# Fitting a minibinder to a lipocalin-like protein

Let's begin with a tryptophan. It sits on a strand of our target, a lipocalin-like domain-containing protein from Rhodobacterales, and offers both a broad aromatic face and a hydrogen-bond donor. The site also has tyrosines, several arginines and a long loop.

Here is the target: MHLLAGLTLLALLSFAMPARADISKFIGSYKGSADVLSADGSVQPRDMSVEIGASDKGFTVRWTSTRTRDDGTERSKSYAIRFIPSERKGIYAAAMGRNVFGHDVQLDPMQGEPYVWARLSGDTLSVYSLFVTDEGGYEIQQYDRTLVDEGLRLKFQRLRNGAPLRSVTTVLKRQ

And here is our starting binder, 65 residues long: MDYKKIIKKYVKQNEPDLSEKERDDLAERLIPIFKPYVEDEGISEEELYEGLENVLSQYFIEYDI

Folding the sequences together gives this model.
């Protein structure tokens, strides 16, 4: 009776332990649109897409920005940030590229340049960007992408010295 | 490989909305980032383009939203 109860408790604890964070669940292409809320109360609609891909030692977050010019033509530009494991579990450094020996690439936030890293925790993949402003404060951007049945729930926030400047919440649907 | 010319050309092609001075300033910032990898480690042209995409993406992450 006690041995069976002990095994049941241990099995329940093992069963209740959270799944280890795993980039493989995030791999895919996702699209959506949202209203971007700015601190002045303005709202601007924005189309958003992201592609998350595995790499040898980490993952890549890729997105494409498409804008329509005044003459109705479209212009697309792609962006990609590769993330590699740091020495800290679940924390990833921005890297120069897959084939550039896996080197970290760290811009200088003291010069107003974004310092970028990622965090993988539970079902949420977070990307952060931080820099020191001209006034000596800071700005931080945070992209939380959480697995949901339809794809990824995006929560984005841009803060200056702790005050919200811009925010978005939307669901990016798996393609 | 003339990596400084490649970097300047890449910036011109991928950042057309910047002014010419802004593109020149950006290229001057990018050159020292890649210099040790090109000159000391001998990365390929393909590796340079991949690195440029990653570094420029970090620079402009704030324009994503």
């Amino acid at each position: 009776m006690h041995l069976l109860a002990g095994l049941t408790l241990l099995a329940l604890l093992s069963f209740a332990m959270p799944a280890r964070a795993d980039i493989s669940k995030f791999i895919g292409s996702y699209k959506g649109s949202a209203d971007v809320l700015s601190a002045d109360g303005s709202v601007q609609p924005r189309d958003m897409s992201v592609e998350i891909g595995a790499s040898d030692k980490g993952f890549t977050v890729r997105w494409t920005s498409t804008r329509t010019r005044d003459d109705g033509t479209e212009r697309s530009k792609s962006y990609a940030i590769r993330f590699i494991p740091s020495e800290r579990k679940g924390i990833y450094a921005a890297a120069m590229g897959r084939n550039v020996f896996g080197h970290d690439v760290q811009l200088d936030p003291m010069q107003g340049e974004p310092y970028v890293w990622a965090r993988l925790s539970g079902d949420t993949l977070s990307v952060y960007s931080l820099f020191v402003t001209d006034e000596g404060g800071y700005e931080i951007q945070q992209y939380d992408r959480t697995l949901v049945d339809e794809g990824l729930r995006l929560k984005f926030q841009r803060l200056r010295n702790g005050a919200p400047l811009r925010s978005v919440t939307t669901v990016l649907k798996r393609q | 490989m003339d990596y400084k010319k490649i970097i300047k050309k890449y910036v011109k092609q991928n950042e057309p909305d910047l002014s010419e001075k802004e593109r020149d300033d950006l290229a001057e910032r990018l050159i020292p980032i890649f210099k040790p990898y090109v000159e000391d480690e001998g990365i390929s042209e393909e590796e340079l383009y991949e690195g440029l995409e990653n570094v420029l993406s970090q620079y402009f992450i704030e324009y994503d939203i």

The binder's third helix lies against the target's strands and ends beside that tryptophan, Trp63, while its second helix meets the loop. Every structure and outcome here is a prediction, and none has been checked by experiment. A script picks the swaps, and we compare each candidate with the parent, the best design so far.

## 1. Phe34 to Glu, Ser57 to Gln

In the binder's second helix, Phe34 rests on target Met96. In the third, Ser57 lies against target Tyr79 and Ala80, hydrogen-bonding to the Ala80 backbone. With Glu and Gln in their places, predicted affinity falls sharply, and no reliable pose emerges. Glutamine may crowd the strand, or glutamate may suit the methionine poorly.

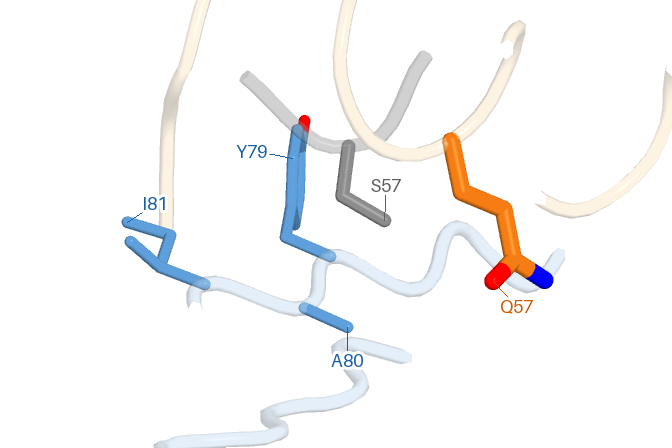
Ser57 to Gln near target Tyr79, Ala80 and Ile81, with the old side chain gray, the new one orange and target residues blue. In every panel, a dashed line is a polar contact in that particular model; the discussion ignores those that don't recur across predictions.

## 2. Tyr37 to Leu, Gln58 to Phe

Tyr37, in helix two, touches target Met96, Val100 and His103, while Gln58, in helix three, nestles among target Ile81, Ala94 and Val116. This candidate is far less likely to bind, by the model, and cannot be placed with confidence. Perhaps a rigid ring won't fit where glutamine does, though the other swap could also be responsible.

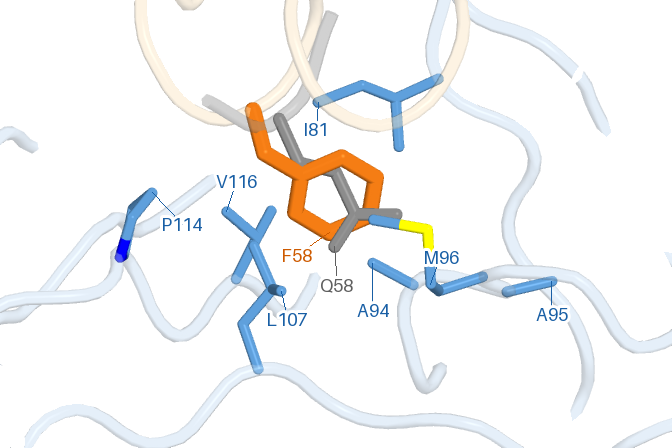
Gln58 to Phe among target Ile81, Ala94 and Val116.

## 3. Asp64 to Leu

Near the binder's tip, Asp64 contacts target Trp63 and Tyr143 and hydrogen-bonds to both. Swap in leucine, and predicted affinity hardly moves, so the parent stays. Leucine loses those bonds but sits against target Trp63 and Tyr79, plausibly an even trade.

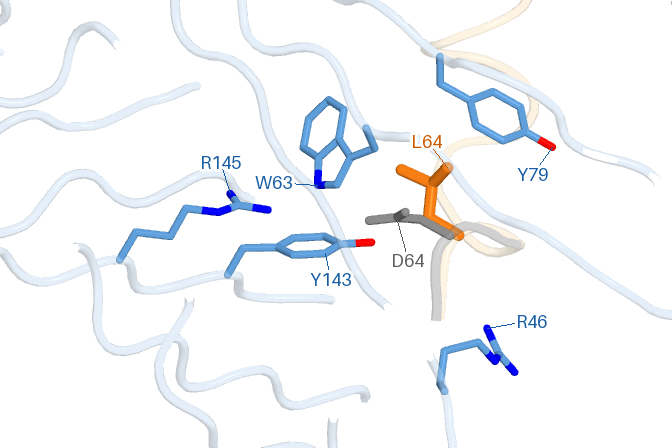
Asp64 to Leu beside target Trp63, Tyr79 and Tyr143.

## 4. Tyr59 to Asn, Glu62 to Asn

Both are in helix three. Tyr59 leans on target Leu107 and Glu113, hydrogen-bonding to the latter, and Glu62 forms a salt bridge with target Arg158. The modelled interaction gets much weaker, leaving no trustworthy pose. One likely cost is that asparagine cannot cover the surface an aromatic ring does.

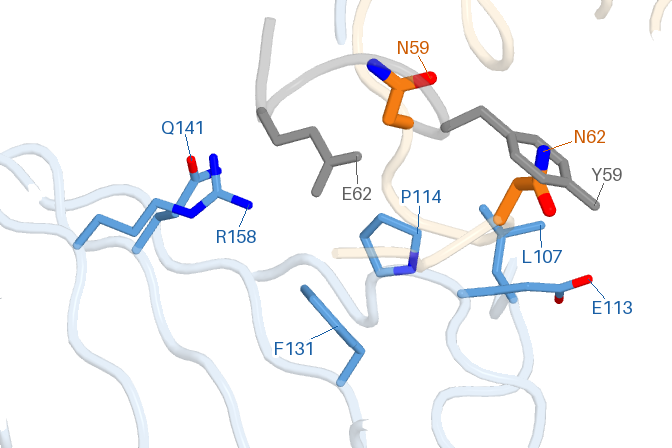
Tyr59 to Asn and Glu62 to Asn, laid onto the parent's pose, near target Leu107, Glu113 and Arg158.

## 5. Glu15 to Trp, Glu50 to Leu

From a binder loop, Glu15 pairs with target Lys77. Glu50, in helix three, pairs with target Arg82 and hydrogen-bonds to Arg98 and Asn99. These swaps are predicted to impair binding severely. We have no dependable pose, but removing acids that face positive charges is a plausible cause.

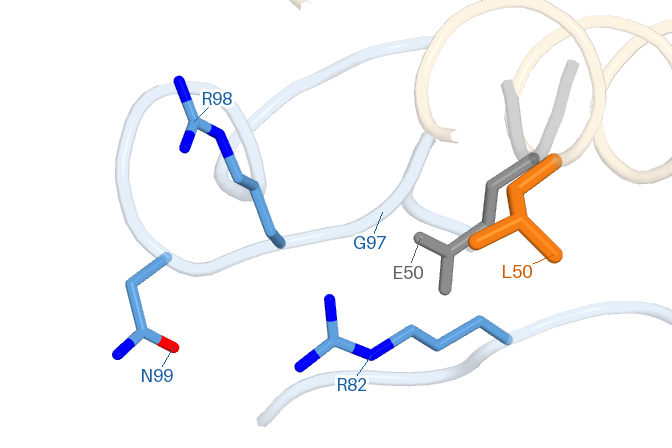
Glu50 to Leu near target Arg82, Arg98 and Asn99.

## 6. Asp64 to Ser

Back to Asp64, with its hydrogen bonds to target Trp63 and Tyr143. With serine here, predicted affinity rises, and this candidate becomes the parent. Serine keeps both bonds and adds contact with target Tyr79, although a backbone bond to target Arg46 goes. Remember that leucine also reached Tyr79 but lost the side-chain bonds. Having both may be the advantage.

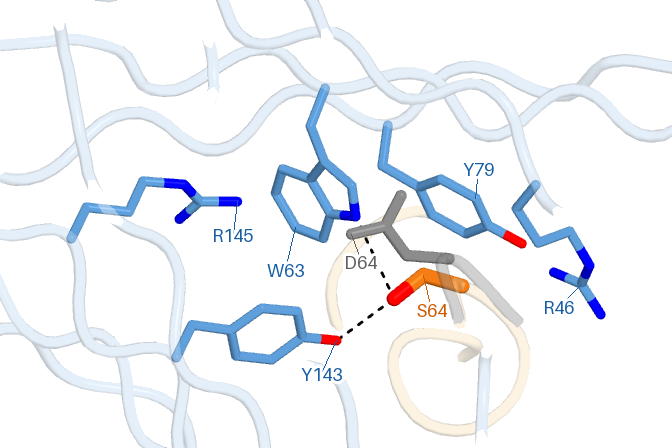
Asp64 to Ser beside target Arg46, Trp63, Tyr79 and Tyr143.

## 7. Tyr63 to Asp

Next door, the binder's Tyr63 only grazes target Tyr79. The swap is computed to be roughly neutral and is not kept. Aspartate bonds to Tyr79 through its own backbone, which suggests that the side chain matters little here.

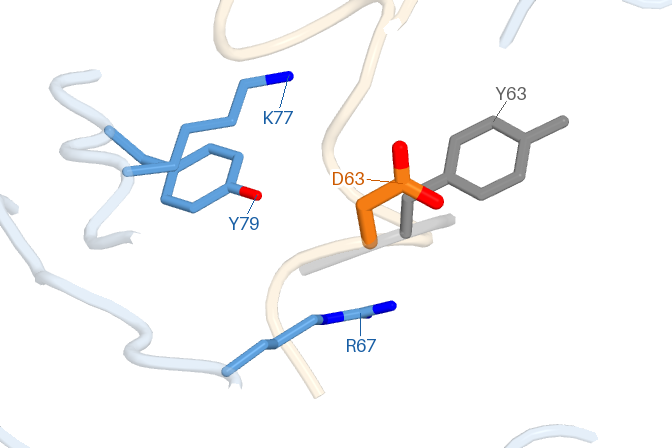
Tyr63 to Asp near target Arg67, Lys77 and Tyr79.

## 8. Glu50 to Arg, Glu53 to Gln

In this parent, Glu50 forms a salt bridge with target Arg98, and Glu53, a helical turn along, forms one with target Arg62. Predicted affinity falls steeply, and the binder finds no convincing position. Neither replacement can make those bridges, and the new arginine probably meets repulsion too.

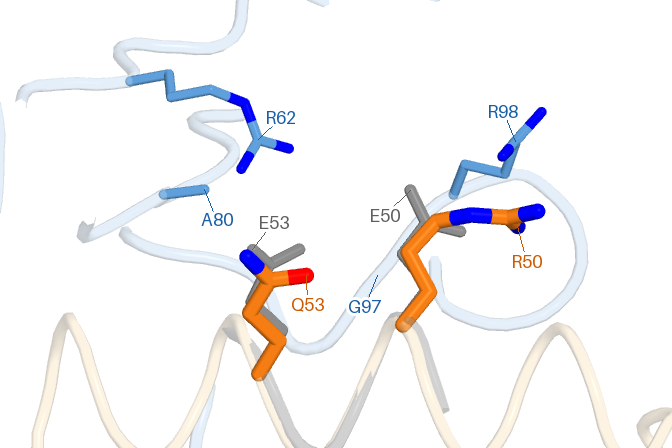
Glu50 to Arg and Glu53 to Gln, laid onto the parent's pose, near target Arg62 and Arg98.

## 9. Phe34 to Trp, Glu41 to Asp

Along helix two, Phe34 touches target Met96 and Phe101, and Glu41 touches target Val100. The modelled interaction stays about as strong, and we keep the parent. Both new side chains merely brush the target, but binder Ile33 and Pro36 pick up contacts with its loop, which may compensate.

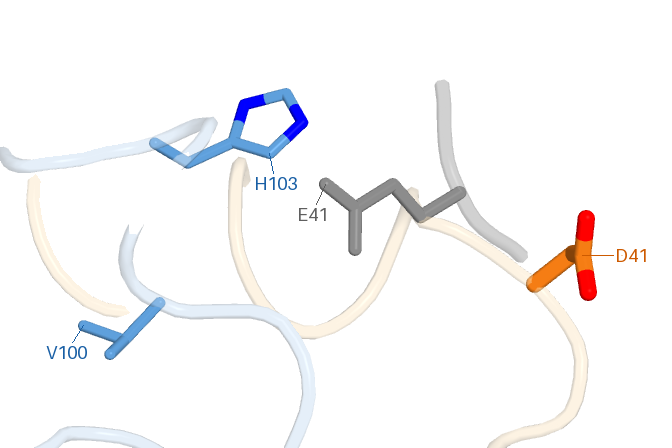
Glu41 to Asp near target Val100 and His103.

## 10. Phe34 to Met, Phe60 to Val

Again we take Phe34 from target Met96 and Phe101, now along with Phe60, which skims target Tyr79 from helix three. The pair is computed to be unfavorable. Methionine retains only Met96, valine settles against Tyr79, and the binder loses contacts with target Val100. Thinner loop packing might contribute, but the contacts don't clearly explain this one.

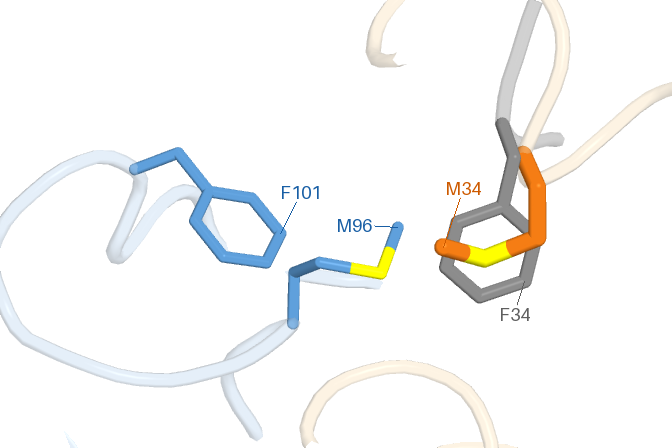
Phe34 to Met beside target Met96 and Phe101.

## 11. Ile43 to Leu, Ser57 to Asp

Ile43, in a binder loop, touches target Val100 and Phe101, while Ser57 hugs the target strand from Tyr79 to Ile81. By the model, this candidate is much less likely to bind. Leucine makes no lasting contact, and aspartate loses the bond to target Ala80. As with glutamine earlier, position 57 may lack room, though neither candidate isolates it.

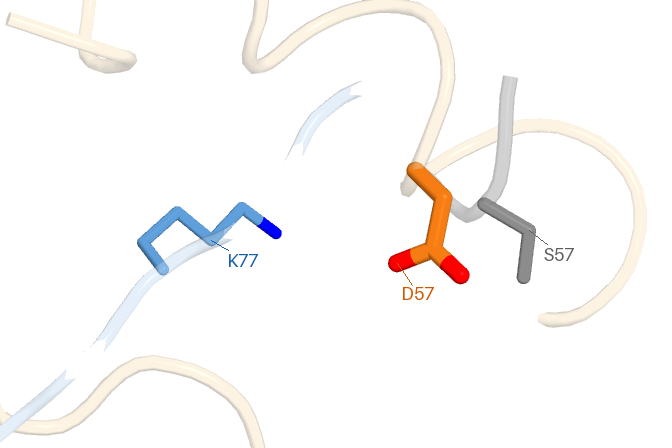
Ser57 to Asp with target Lys77, the old binder laid onto the new pose.

## 12. Glu46 to Leu, Tyr59 to Phe

Early in helix three, Glu46 pairs with target Arg98, and farther along, Tyr59 lies on target Leu107 and Glu113. The swaps are predicted to impair binding greatly. Phenylalanine keeps that packing and adds target Pro114, but leucine has no steady partner, and binder Arg29 loses its bridge to Glu113. The lost charge pairs may explain the drop.

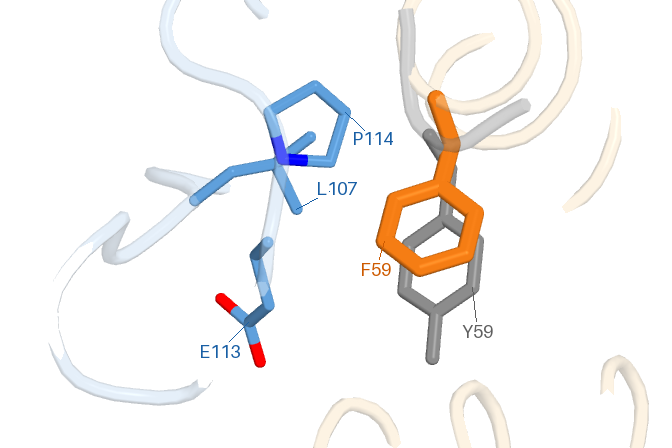
Tyr59 to Phe against target Leu107, Glu113 and Pro114.

## 13. Glu50 to Leu, Glu53 to Lys

We return to the glutamates that pair with target Arg98 and Arg62. This combination is computed to be strongly unfavorable, with no credible pose. As in candidate 8, one acid turns neutral and the other positive, which probably suits these arginines badly.

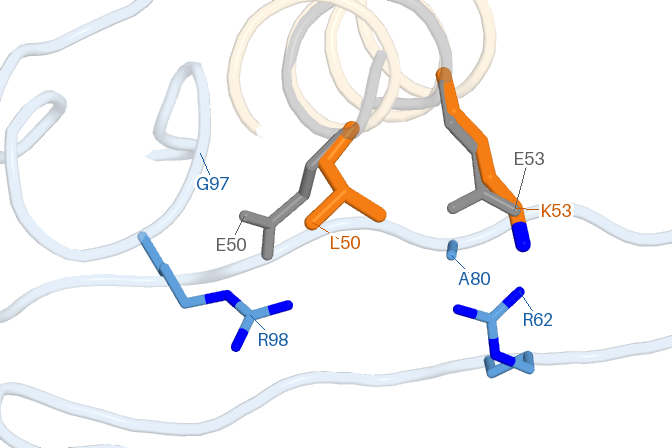
Glu50 to Leu and Glu53 to Lys, laid onto the parent's pose, near target Arg62 and Arg98.

## 14. Asp17 to Ala, Glu41 to Ser

Asp17, in the binder's first loop, bridges to target Arg75, and Glu41 rests on target Val100. Here the modelled interaction gets far weaker. Alanine holds no contact, serine just grazes target Phe101, and binder Glu50 loses its bridge to target Arg98. Again, missing salt bridges are a reasonable suspect.

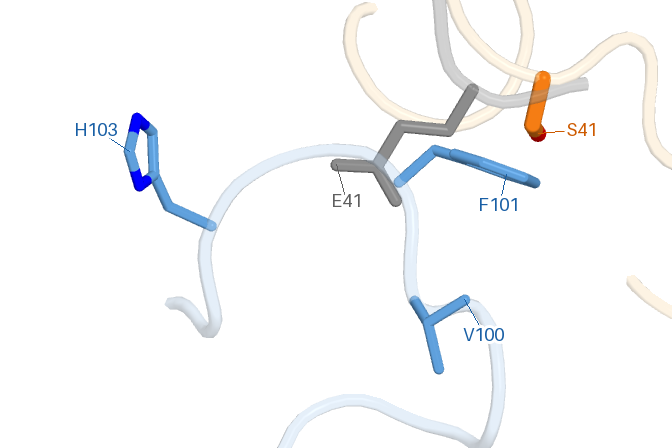
Glu41 to Ser near target Val100, Phe101 and His103.

## 15. Glu41 to Ser, Glu53 to Asp

The same swap beside target Val100 now comes with a shortening of Glu53, which meets target Arg62 and Ala80. Predicted affinity falls. Serine has no stable contact, and aspartate loses the bridge to Arg62. So reach may matter as well as charge, although Ser41 could share the blame.

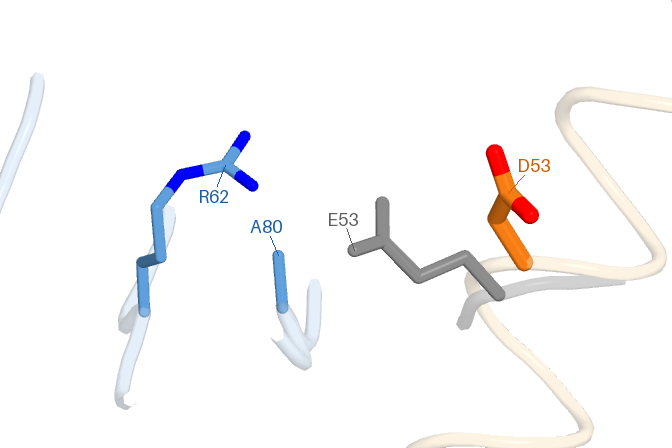
Glu53 to Asp near target Arg62 and Ala80.

## 16. Tyr37 to Asp, Glu62 to Gly

In this parent, Tyr37 lies against target Met96, Phe101 and His103. Glu62 touches target Phe131, sits near target Glu139 and bonds through its backbone to target Arg158. Together the swaps are predicted to improve binding, and we carry both forward.

Aspartate hydrogen-bonds to the backbone of target Arg98 and Asn99, and binder Glu47 gains a bridge to Arg98. Glycine keeps the Arg158 bond while removing an acid from beside another acid. The gain could come from a better grip on the loop, less repulsion, or both.

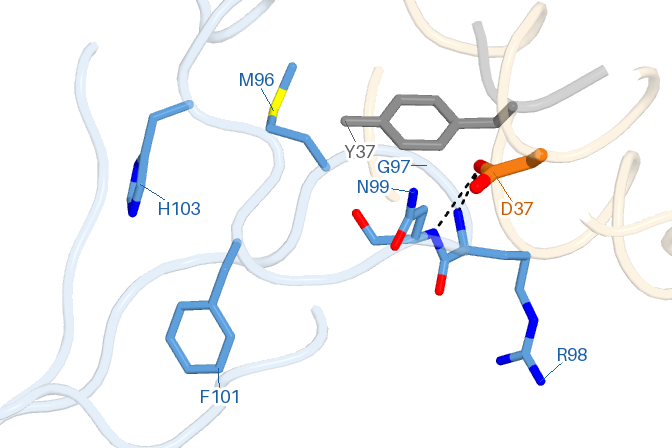
Tyr37 to Asp near target Met96, Arg98, Asn99 and Phe101.

## 17. Ile61 to Val

From helix three, Ile61 reaches among target Trp63, Pro114, Val116, Ser129 and Tyr143. With one carbon fewer, the candidate is less likely to bind, by the model. Valine keeps Trp63 and Tyr143 and gains target Ile81, but loses the others. It probably underfills the pocket.

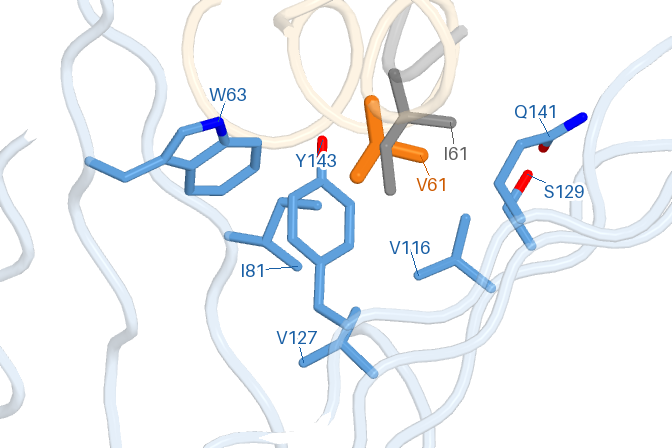
Ile61 to Val among target Trp63, Val116, Ser129 and Tyr143.

## What this target wants

Our best design is candidate 16, carrying Tyr37 to Asp, Glu62 to Gly and Asp64 to Ser. Its predicted affinity is far above the start's, and its interface is modelled with confidence.

Here is its sequence: MDYKKIIKKYVKQNEPDLSEKERDDLAERLIPIFKPDVEDEGISEEELYEGLENVLSQYFIGYSI

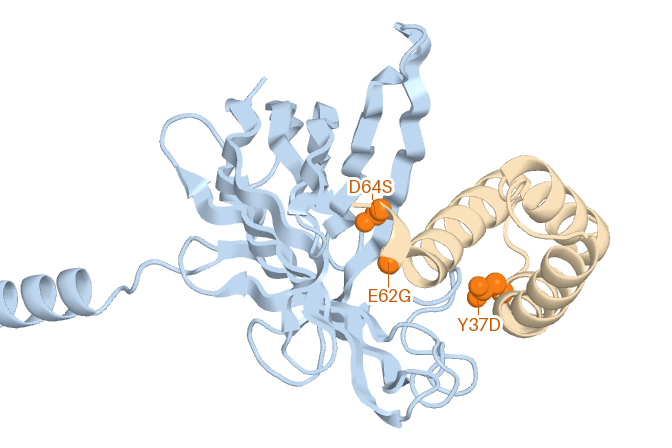
The whole final complex, with the target pale blue, the binder pale orange and side chains that differ from the start as orange spheres.

So what do the predictions favor? Helix three carries most of the interface, and the cleanest evidence comes from single swaps around target Trp63: isoleucine at binder position 61 to fill the pocket, and a small hydrogen-bonding serine at 64. Nearby, binder Ile65 covers hydrophobic target residues, though no candidate tests it.

The rest comes from paired swaps, so hold it more loosely. The predictions favor keeping the binder's small Ser57 against the strand, with Gln58 and Tyr59 packed alongside. They favor acids facing the target's positive charges, including a full-length Glu53 for target Arg62 and glutamates around target Arg98. They also favor binder Asp37 against the target loop's backbone, together with Gly62 in place of an acid near target Glu139.

And what do they warn against? On the binder, avoid shrinking Ile61, enlarging Ser57 or Gln58, and putting hydrophobic or positive side chains where its acids meet the target's arginines.